Engineer: What surface does the nanobody cover on this target, the ribonuclease P protein component from Clostridiaceae?

Analyst: A patch of helices and strands where exposed hydrophobic side chains lie among lysines and arginines. The structures here are computer models, and every effect on binding is predicted from them rather than measured.

Engineer: Here is the target: MKETLRLRDKKVFGRIYKKGSSLANKYLVLFFMKNDLDVNRVGFIASKKVGKSTVRNRARRLMKESFRKFEIQLEKGYDIVIIARKNIVDVSGNDVDKAMKHALKKSKLLK

And the starting nanobody: EVQLVESGGGVVQPGGSLRLSCVASRIIYDPVVMAWYRQTPGNQRDWLATIIYGERTYYADSVKGRFTVSRDNAKNTVYLQMNSLRPEDTALYYCRDLANHYWGQGTLVTVSS

Predicted starting complex, target first:
């Protein structure tokens, strides 16, 4: 079983925004695109509009912790970008889990 | 329903510059991911640039170094600064909310000698 890798390459982000699929809910935006690998790659983004660095770090941590809960259930071979919306700052990890599950299920990334 | 309205298109000589604007119809609308596209007759819309809120930017190779996307969050406005324009940049230019899939109506840019 291959662990999900971190997506760091700016060219890959560009391709996802050019050709990938996307959806949004109350707390996050999900982009995804099939890759040519047997593993998933994921990037987490929290911009300065979300808040100061401590707030942004919390937003990224919430998304990362939530994503890990669903990781075993994911289809493989996708590049995934998850972007915090501003209102994520006001909610708990449980609310992020609901939003994460909704996005992953609606995108058909959950098995 | 959100409407996106582009403006700033026009006729310009090769080597010239134009600045396009994209305004959202509702001020409380929080578009996270905004993009610019262009379209020539008979072709699909081509992706040019993406901006996440007002910070992270990504560009197609064809425009990198010549075009700059930016955003004024206070005015809920996204810009495309186009420099060193070429005749092949002649197109209808659209902004798009990439996450919610809203499109603007387009603004025409003509680059002619």

Numbering runs sequentially along each chain, with no antibody scheme. Each step makes substitutions in the reference, the best binder so far. Tighter or looser binding after D to I at position 30, Y to F at 53 and T to Y at 57?

Analyst: Far looser, by prediction. In CDR1, D30 loses its salt bridge to target K49. In CDR2, F53 lacks the hydroxyl that bonds to the target's K86 backbone, and Y57 drops a backbone hydrogen bond to target K10. Any of these losses could matter.

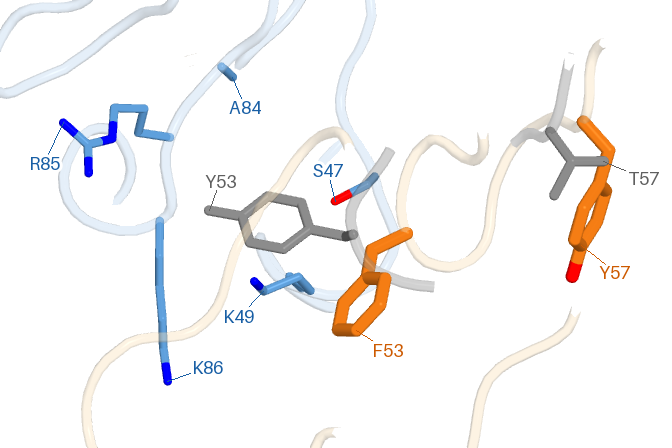
Y to F at 53 and T to Y at 57 near target S47, K49 and K86, with old side chains gray, new ones orange and target residues blue. The close-ups each come from a single predicted structure, whose polar contacts are dashed; the discussion ignores those that don't recur across predictions.

Engineer: Verdict on I to G at 52, L to D at 98 and A to G at 99?

Analyst: Predicted to be severely detrimental, with no reliable pose. In the reference, I52 lies against target Y17, I45 and I83, while CDR3's L98 and A99 cover target Y17, F31 and V29. Removing so much hydrophobic surface is a plausible cause.

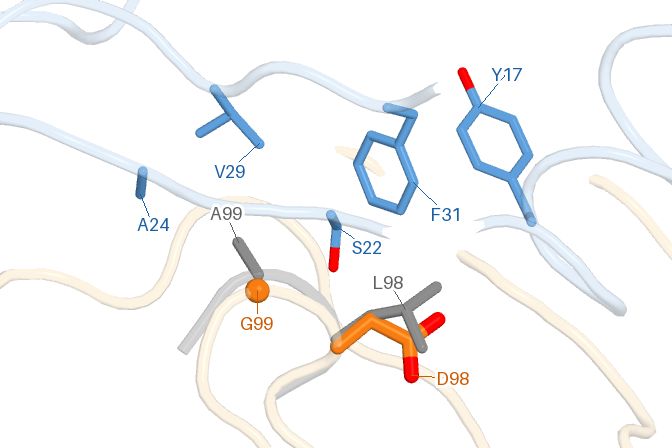
L to D at 98 and A to G at 99, overlaid on the earlier pose near target Y17, V29 and F31.

Engineer: Could Y to N at 53 boost affinity?

Analyst: No, it is expected to reduce binding. Asparagine gains a hydrogen bond to target S47 but loses tyrosine's bond to the K86 backbone, apparently a poor trade.

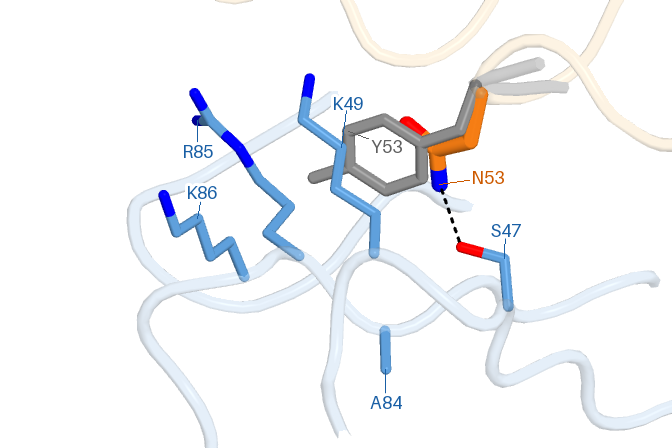
Y to N at 53 beside target S47, K49 and K86.

Engineer: Does Y to E at 53 improve binding, or is it a liability?

Analyst: It's a predicted liability. Glutamate forms a salt bridge with target K49, but the bond to K86 goes. Binder D30 already pairs with that lysine, so another acid may add little.

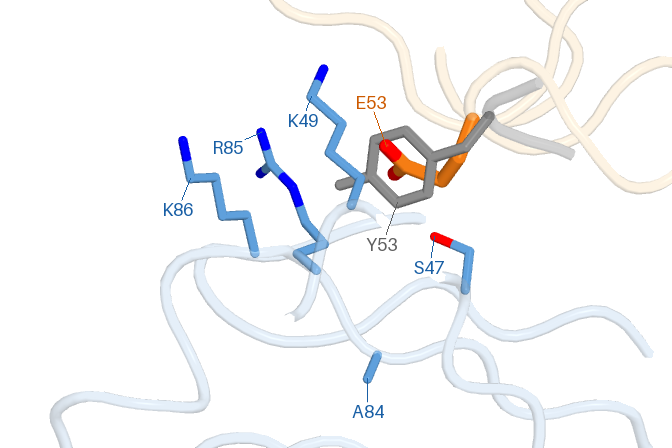
Y to E at 53 beside target S47, K49 and K86.

Engineer: Tighter or looser after D to G at 30, Y to H at 53 and L to N at 98?

Analyst: Much looser in the model, which finds no convincing placement. The partners of target K49, K86 and F31 change together, so the cause can't be isolated.

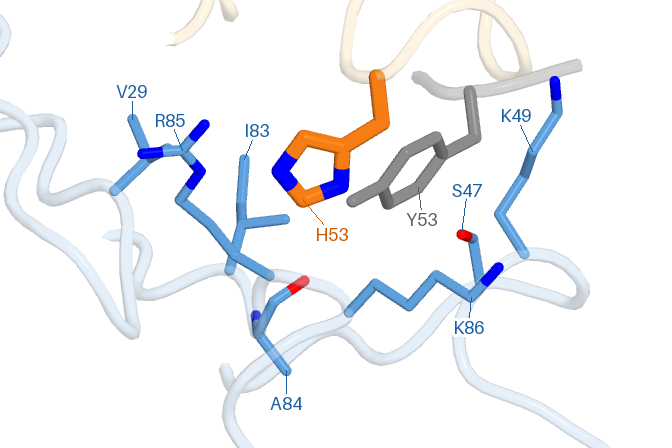
Y to H at 53 near target S47, K49 and K86.

Engineer: Verdict on L to K at 98?

Analyst: Strongly detrimental, as computed. Lysine keeps leucine's contact with target F31 and backbone bond to S22, and adds a hydrogen bond to the Y17 backbone. But it no longer nestles against Y17, and binder T57 loses target K10. A positive charge may be unwelcome so near an aromatic patch and target K18.

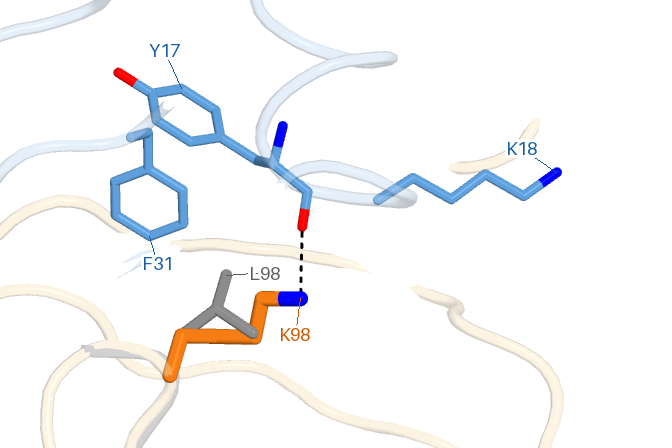
L to K at 98 among target Y17, K18 and F31.

Engineer: Could E to Y at 55 with L to N at 98 boost binding?

Analyst: No, a large drop is predicted. Y55 touches target I45 but gives up glutamate's contacts with S47 and K48. N98 keeps the backbone bond to target S22 yet leaves Y17 and F31, perhaps because it is too short and polar.

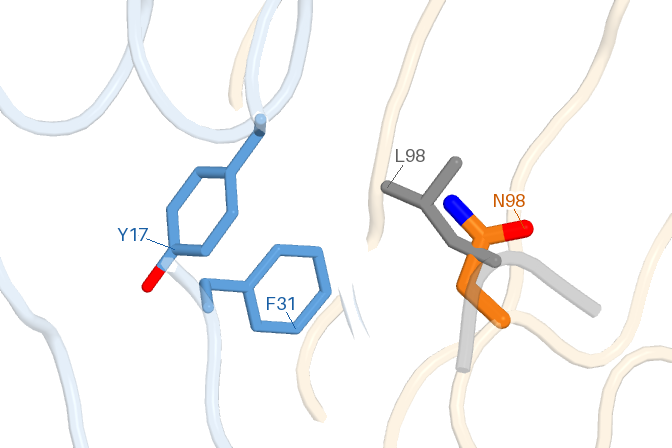
L to N at 98 near target Y17 and F31.

Engineer: Is V to A at 33 with G to D at 54 an improvement or a liability?

Analyst: A predicted improvement, and this becomes the reference. Alanine still touches target F31, and binder V32 now reaches target I83, so the smaller residue may let CDR1 settle. D54 has no lasting contact, though its charge could suit this basic surface. Neither can take sole credit.

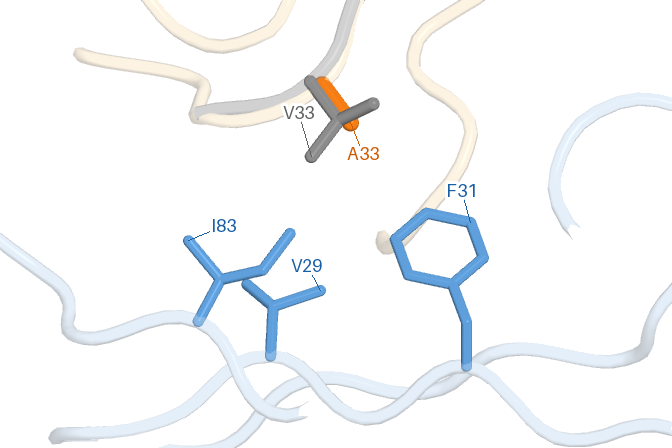
V to A at 33 near target V29, F31 and I83.

Engineer: Tighter or looser after D to W at 30?

Analyst: Far looser, by prediction, and the pose becomes uncertain. Tryptophan cannot replace the salt bridge to target K49, and its bulk may also be hard to fit.

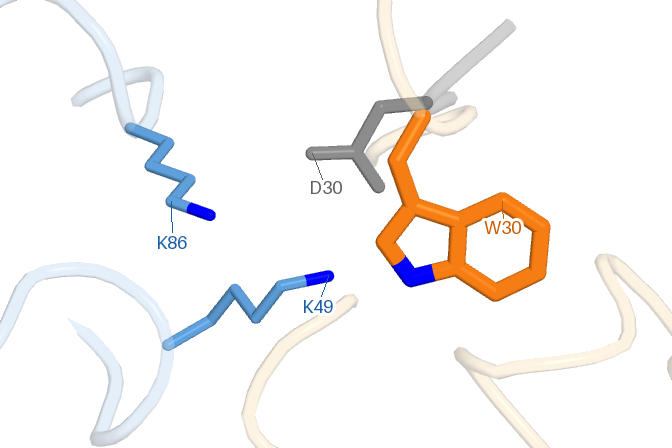
D to W at 30, overlaid on the earlier pose near target K49 and K86.

Engineer: Verdict on L to E at 98?

Analyst: Computed as severely detrimental, with no dependable pose. Leucine rests against target F31, where a carboxylate would probably lose water without adequate compensation. Both charges have now fared badly here.

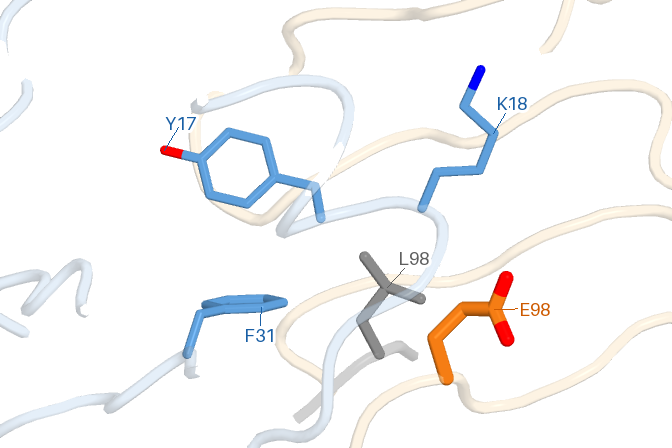
L to E at 98 near target Y17, K18 and F31.

Engineer: Could L to Q at 98 boost affinity?

Analyst: Yes, a gain is predicted, and it is carried forward. Glutamine preserves the contacts with target F31 and S22 and adds a hydrogen bond to the Y17 backbone, while framework W47 gains contact with Y17. Lysine makes that bond too, so the advantage seems to be reaching it without a charge.

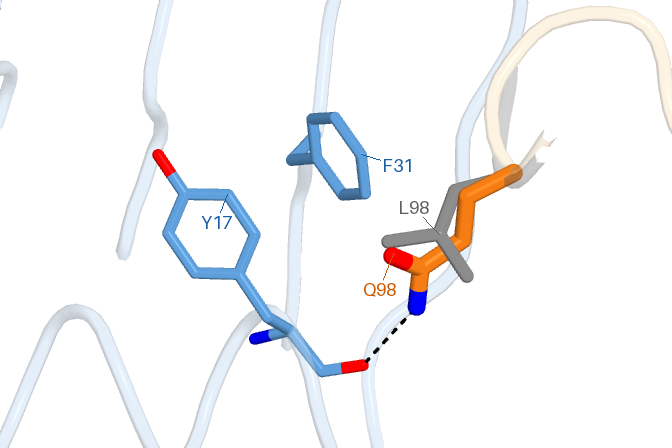
L to Q at 98 beside target Y17 and F31.

Engineer: Do V to P at 32 and Y to F at 58 improve binding, or are they a liability?

Analyst: A major liability in the model. P32 loses target I83, F58 loses target G14, and neighboring T57 loses its bond to target K10. Proline may distort CDR1, or the missing hydroxyl may shift CDR2 along the helix.

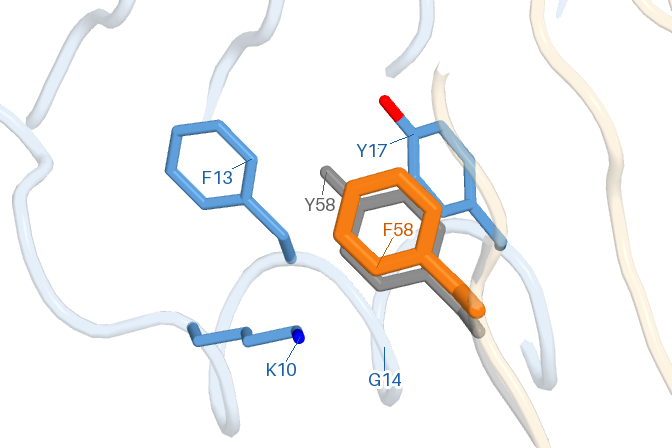
Y to F at 58 against target K10, F13, G14 and Y17.

Engineer: Tighter or looser after Y to G at 53, E to D at 55 and A to G at 99?

Analyst: Predicted tighter, and all three join the reference. G99 trades contact with target V29 for a backbone hydrogen bond to A24. G53 only grazes target S47, and D55 touches K48 without glutamate's bond to its backbone. Those losses don't explain a gain, though smaller residues might let the loops sit more comfortably.

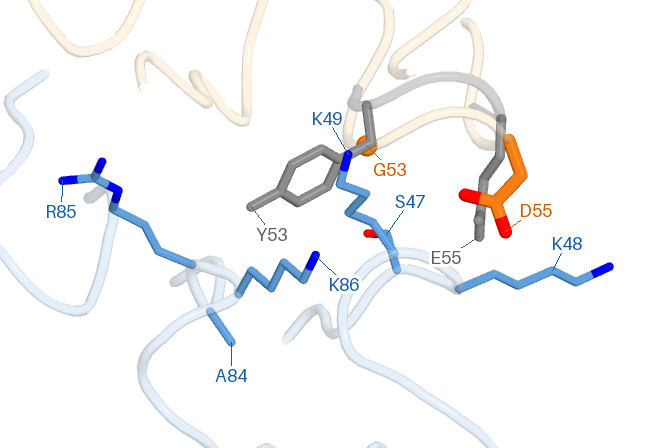
Y to G at 53 and E to D at 55 near target S47, K48, K49 and K86.

Engineer: Verdict on I to M at 52 with G to R at 53?

Analyst: Predicted to be very detrimental, with no trustworthy pose. Methionine may fit target Y17 and I83 less well than isoleucine, and arginine brings positive charge toward target K49 and K86.

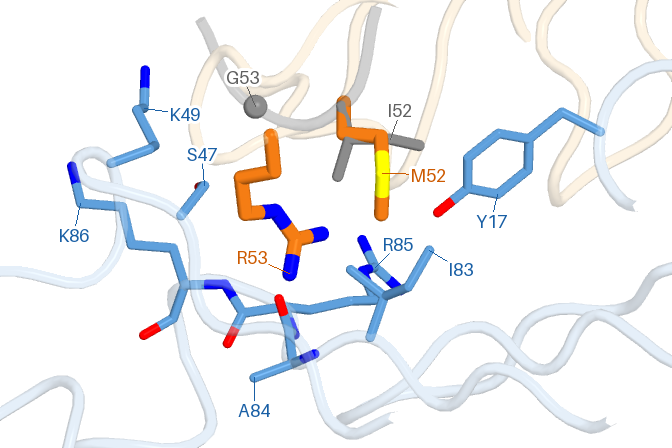
I to M at 52 and G to R at 53, overlaid on the earlier pose near target Y17, K49, I83 and K86.

Engineer: Could G to T at 53 with G to V at 99 boost binding?

Analyst: No, the prediction is weaker binding. T53 hydrogen-bonds to target S47, and V99 meets target V29 and F31. However, the backbone bond to A24 disappears and binder H101 lets go of target S22, suggesting that CDR3 is pushed off the strand.

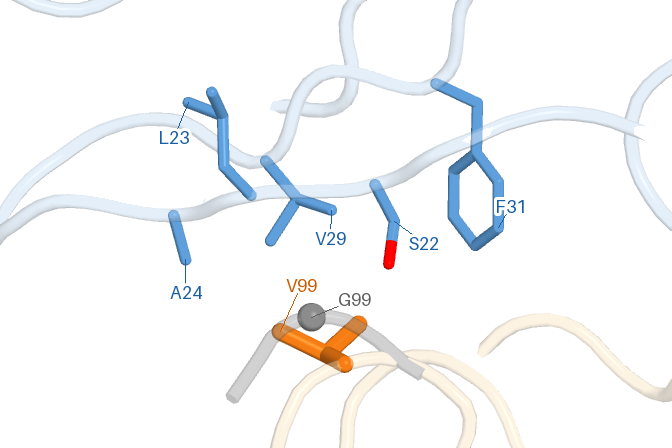
G to V at 99 near target S22, A24, V29 and F31.

Engineer: Does returning G to Y at 53 and D to E at 55 improve binding, or is it a liability?

Analyst: It's a predicted liability, even though the hydrogen bonds to the target's K86 and K48 backbones return. Since G99 stays, the smaller pair appears to have a benefit of its own, which the contacts don't explain.

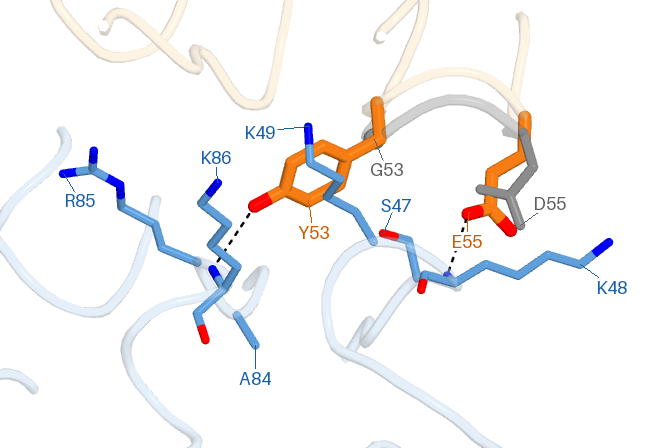
G to Y at 53 and D to E at 55 near target S47, K48, K49 and K86.

Engineer: Tighter or looser after D to M at 30, I to L at 52 and D to I at 55?

Analyst: Much looser, as modelled, and no clear pose emerges. The acids facing target K49 and K48 both become hydrophobic, probably a poor match, so leucine's own effect is unknown.

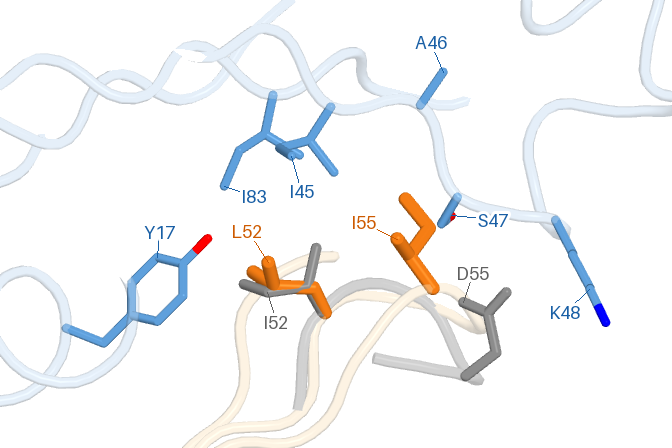
I to L at 52 and D to I at 55, overlaid on the earlier pose near target Y17, K48 and I83.

Engineer: Verdict on T to Y at 57?

Analyst: Neutral, by prediction, so threonine stays. The bond to target K10 comes from the binder's backbone and survives. This hints that the first step's loss owes more to its other substitutions, although the reference has changed.

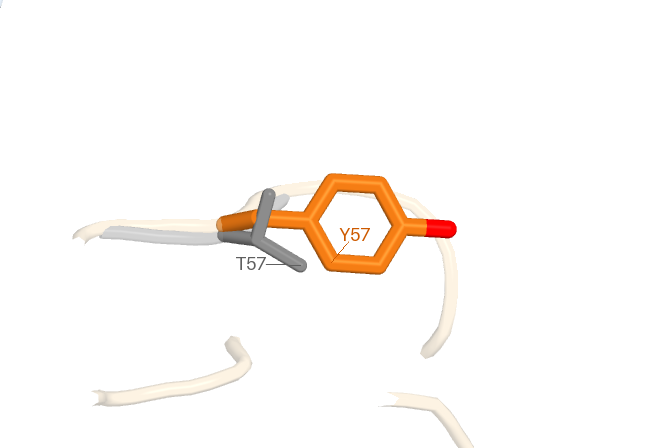
T to Y at 57, with no target residue close enough to draw.

Engineer: Could R to M at 56 with G to A at 99 boost binding?

Analyst: No, predicted binding stays about level, and neither is kept. M56 retains target I45, adds S47 and removes a positive charge near target R60. A99 regains target V29 but loses the A24 bond. The effects may cancel, or both may be small.

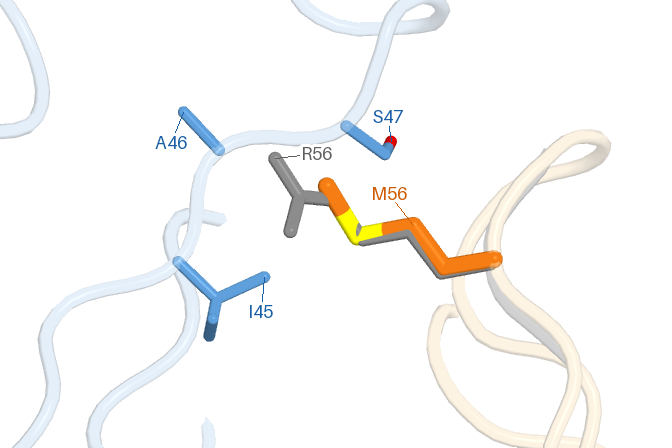
R to M at 56 beside target I45, A46 and S47.

Engineer: Which design comes out best overall?

Analyst: The one carrying A33, G53, D54, D55, Q98 and G99, predicted to bind far better than the start: EVQLVESGGGVVQPGGSLRLSCVASRIIYDPVAMAWYRQTPGNQRDWLATIIGDDRTYYADSVKGRFTVSRDNAKNTVYLQMNSLRPEDTALYYCRDQGNHYWGQGTLVTVSS

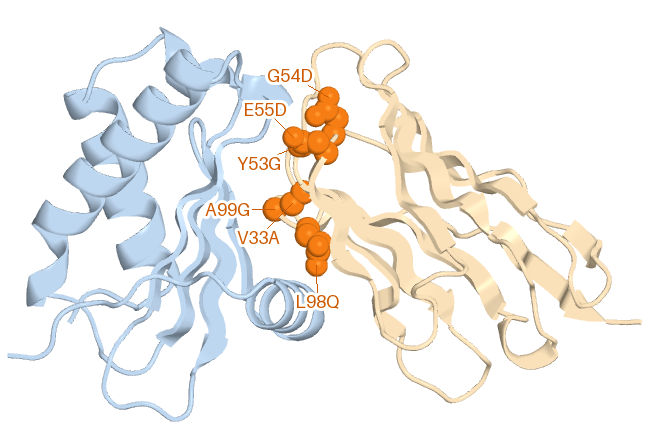
The final complex, with the target pale blue, the binder pale orange and side chains that differ from the start as orange spheres.

Engineer: What does this target want from a binder?

Analyst: The predictions favor an acid at binder position 30 facing target K49, and close cover of the hydrophobic patch: V32 against V29 and I83, I52 against Y17 and I83, and Y58 along the helix from K10 to Y17. Evidence for those last three comes only from combined substitutions and contacts.

At binder position 98 they favor neutral glutamine, long enough to touch target F31 and bond to the Y17 backbone. Small residues do well in combination at 33, 53, 55 and 99, with acids at 54 and 55, while 57 tolerates a larger ring. They argue against charge at 98, losing the acid at 30, and adding bulk at 53 or 99 merely to gain contacts.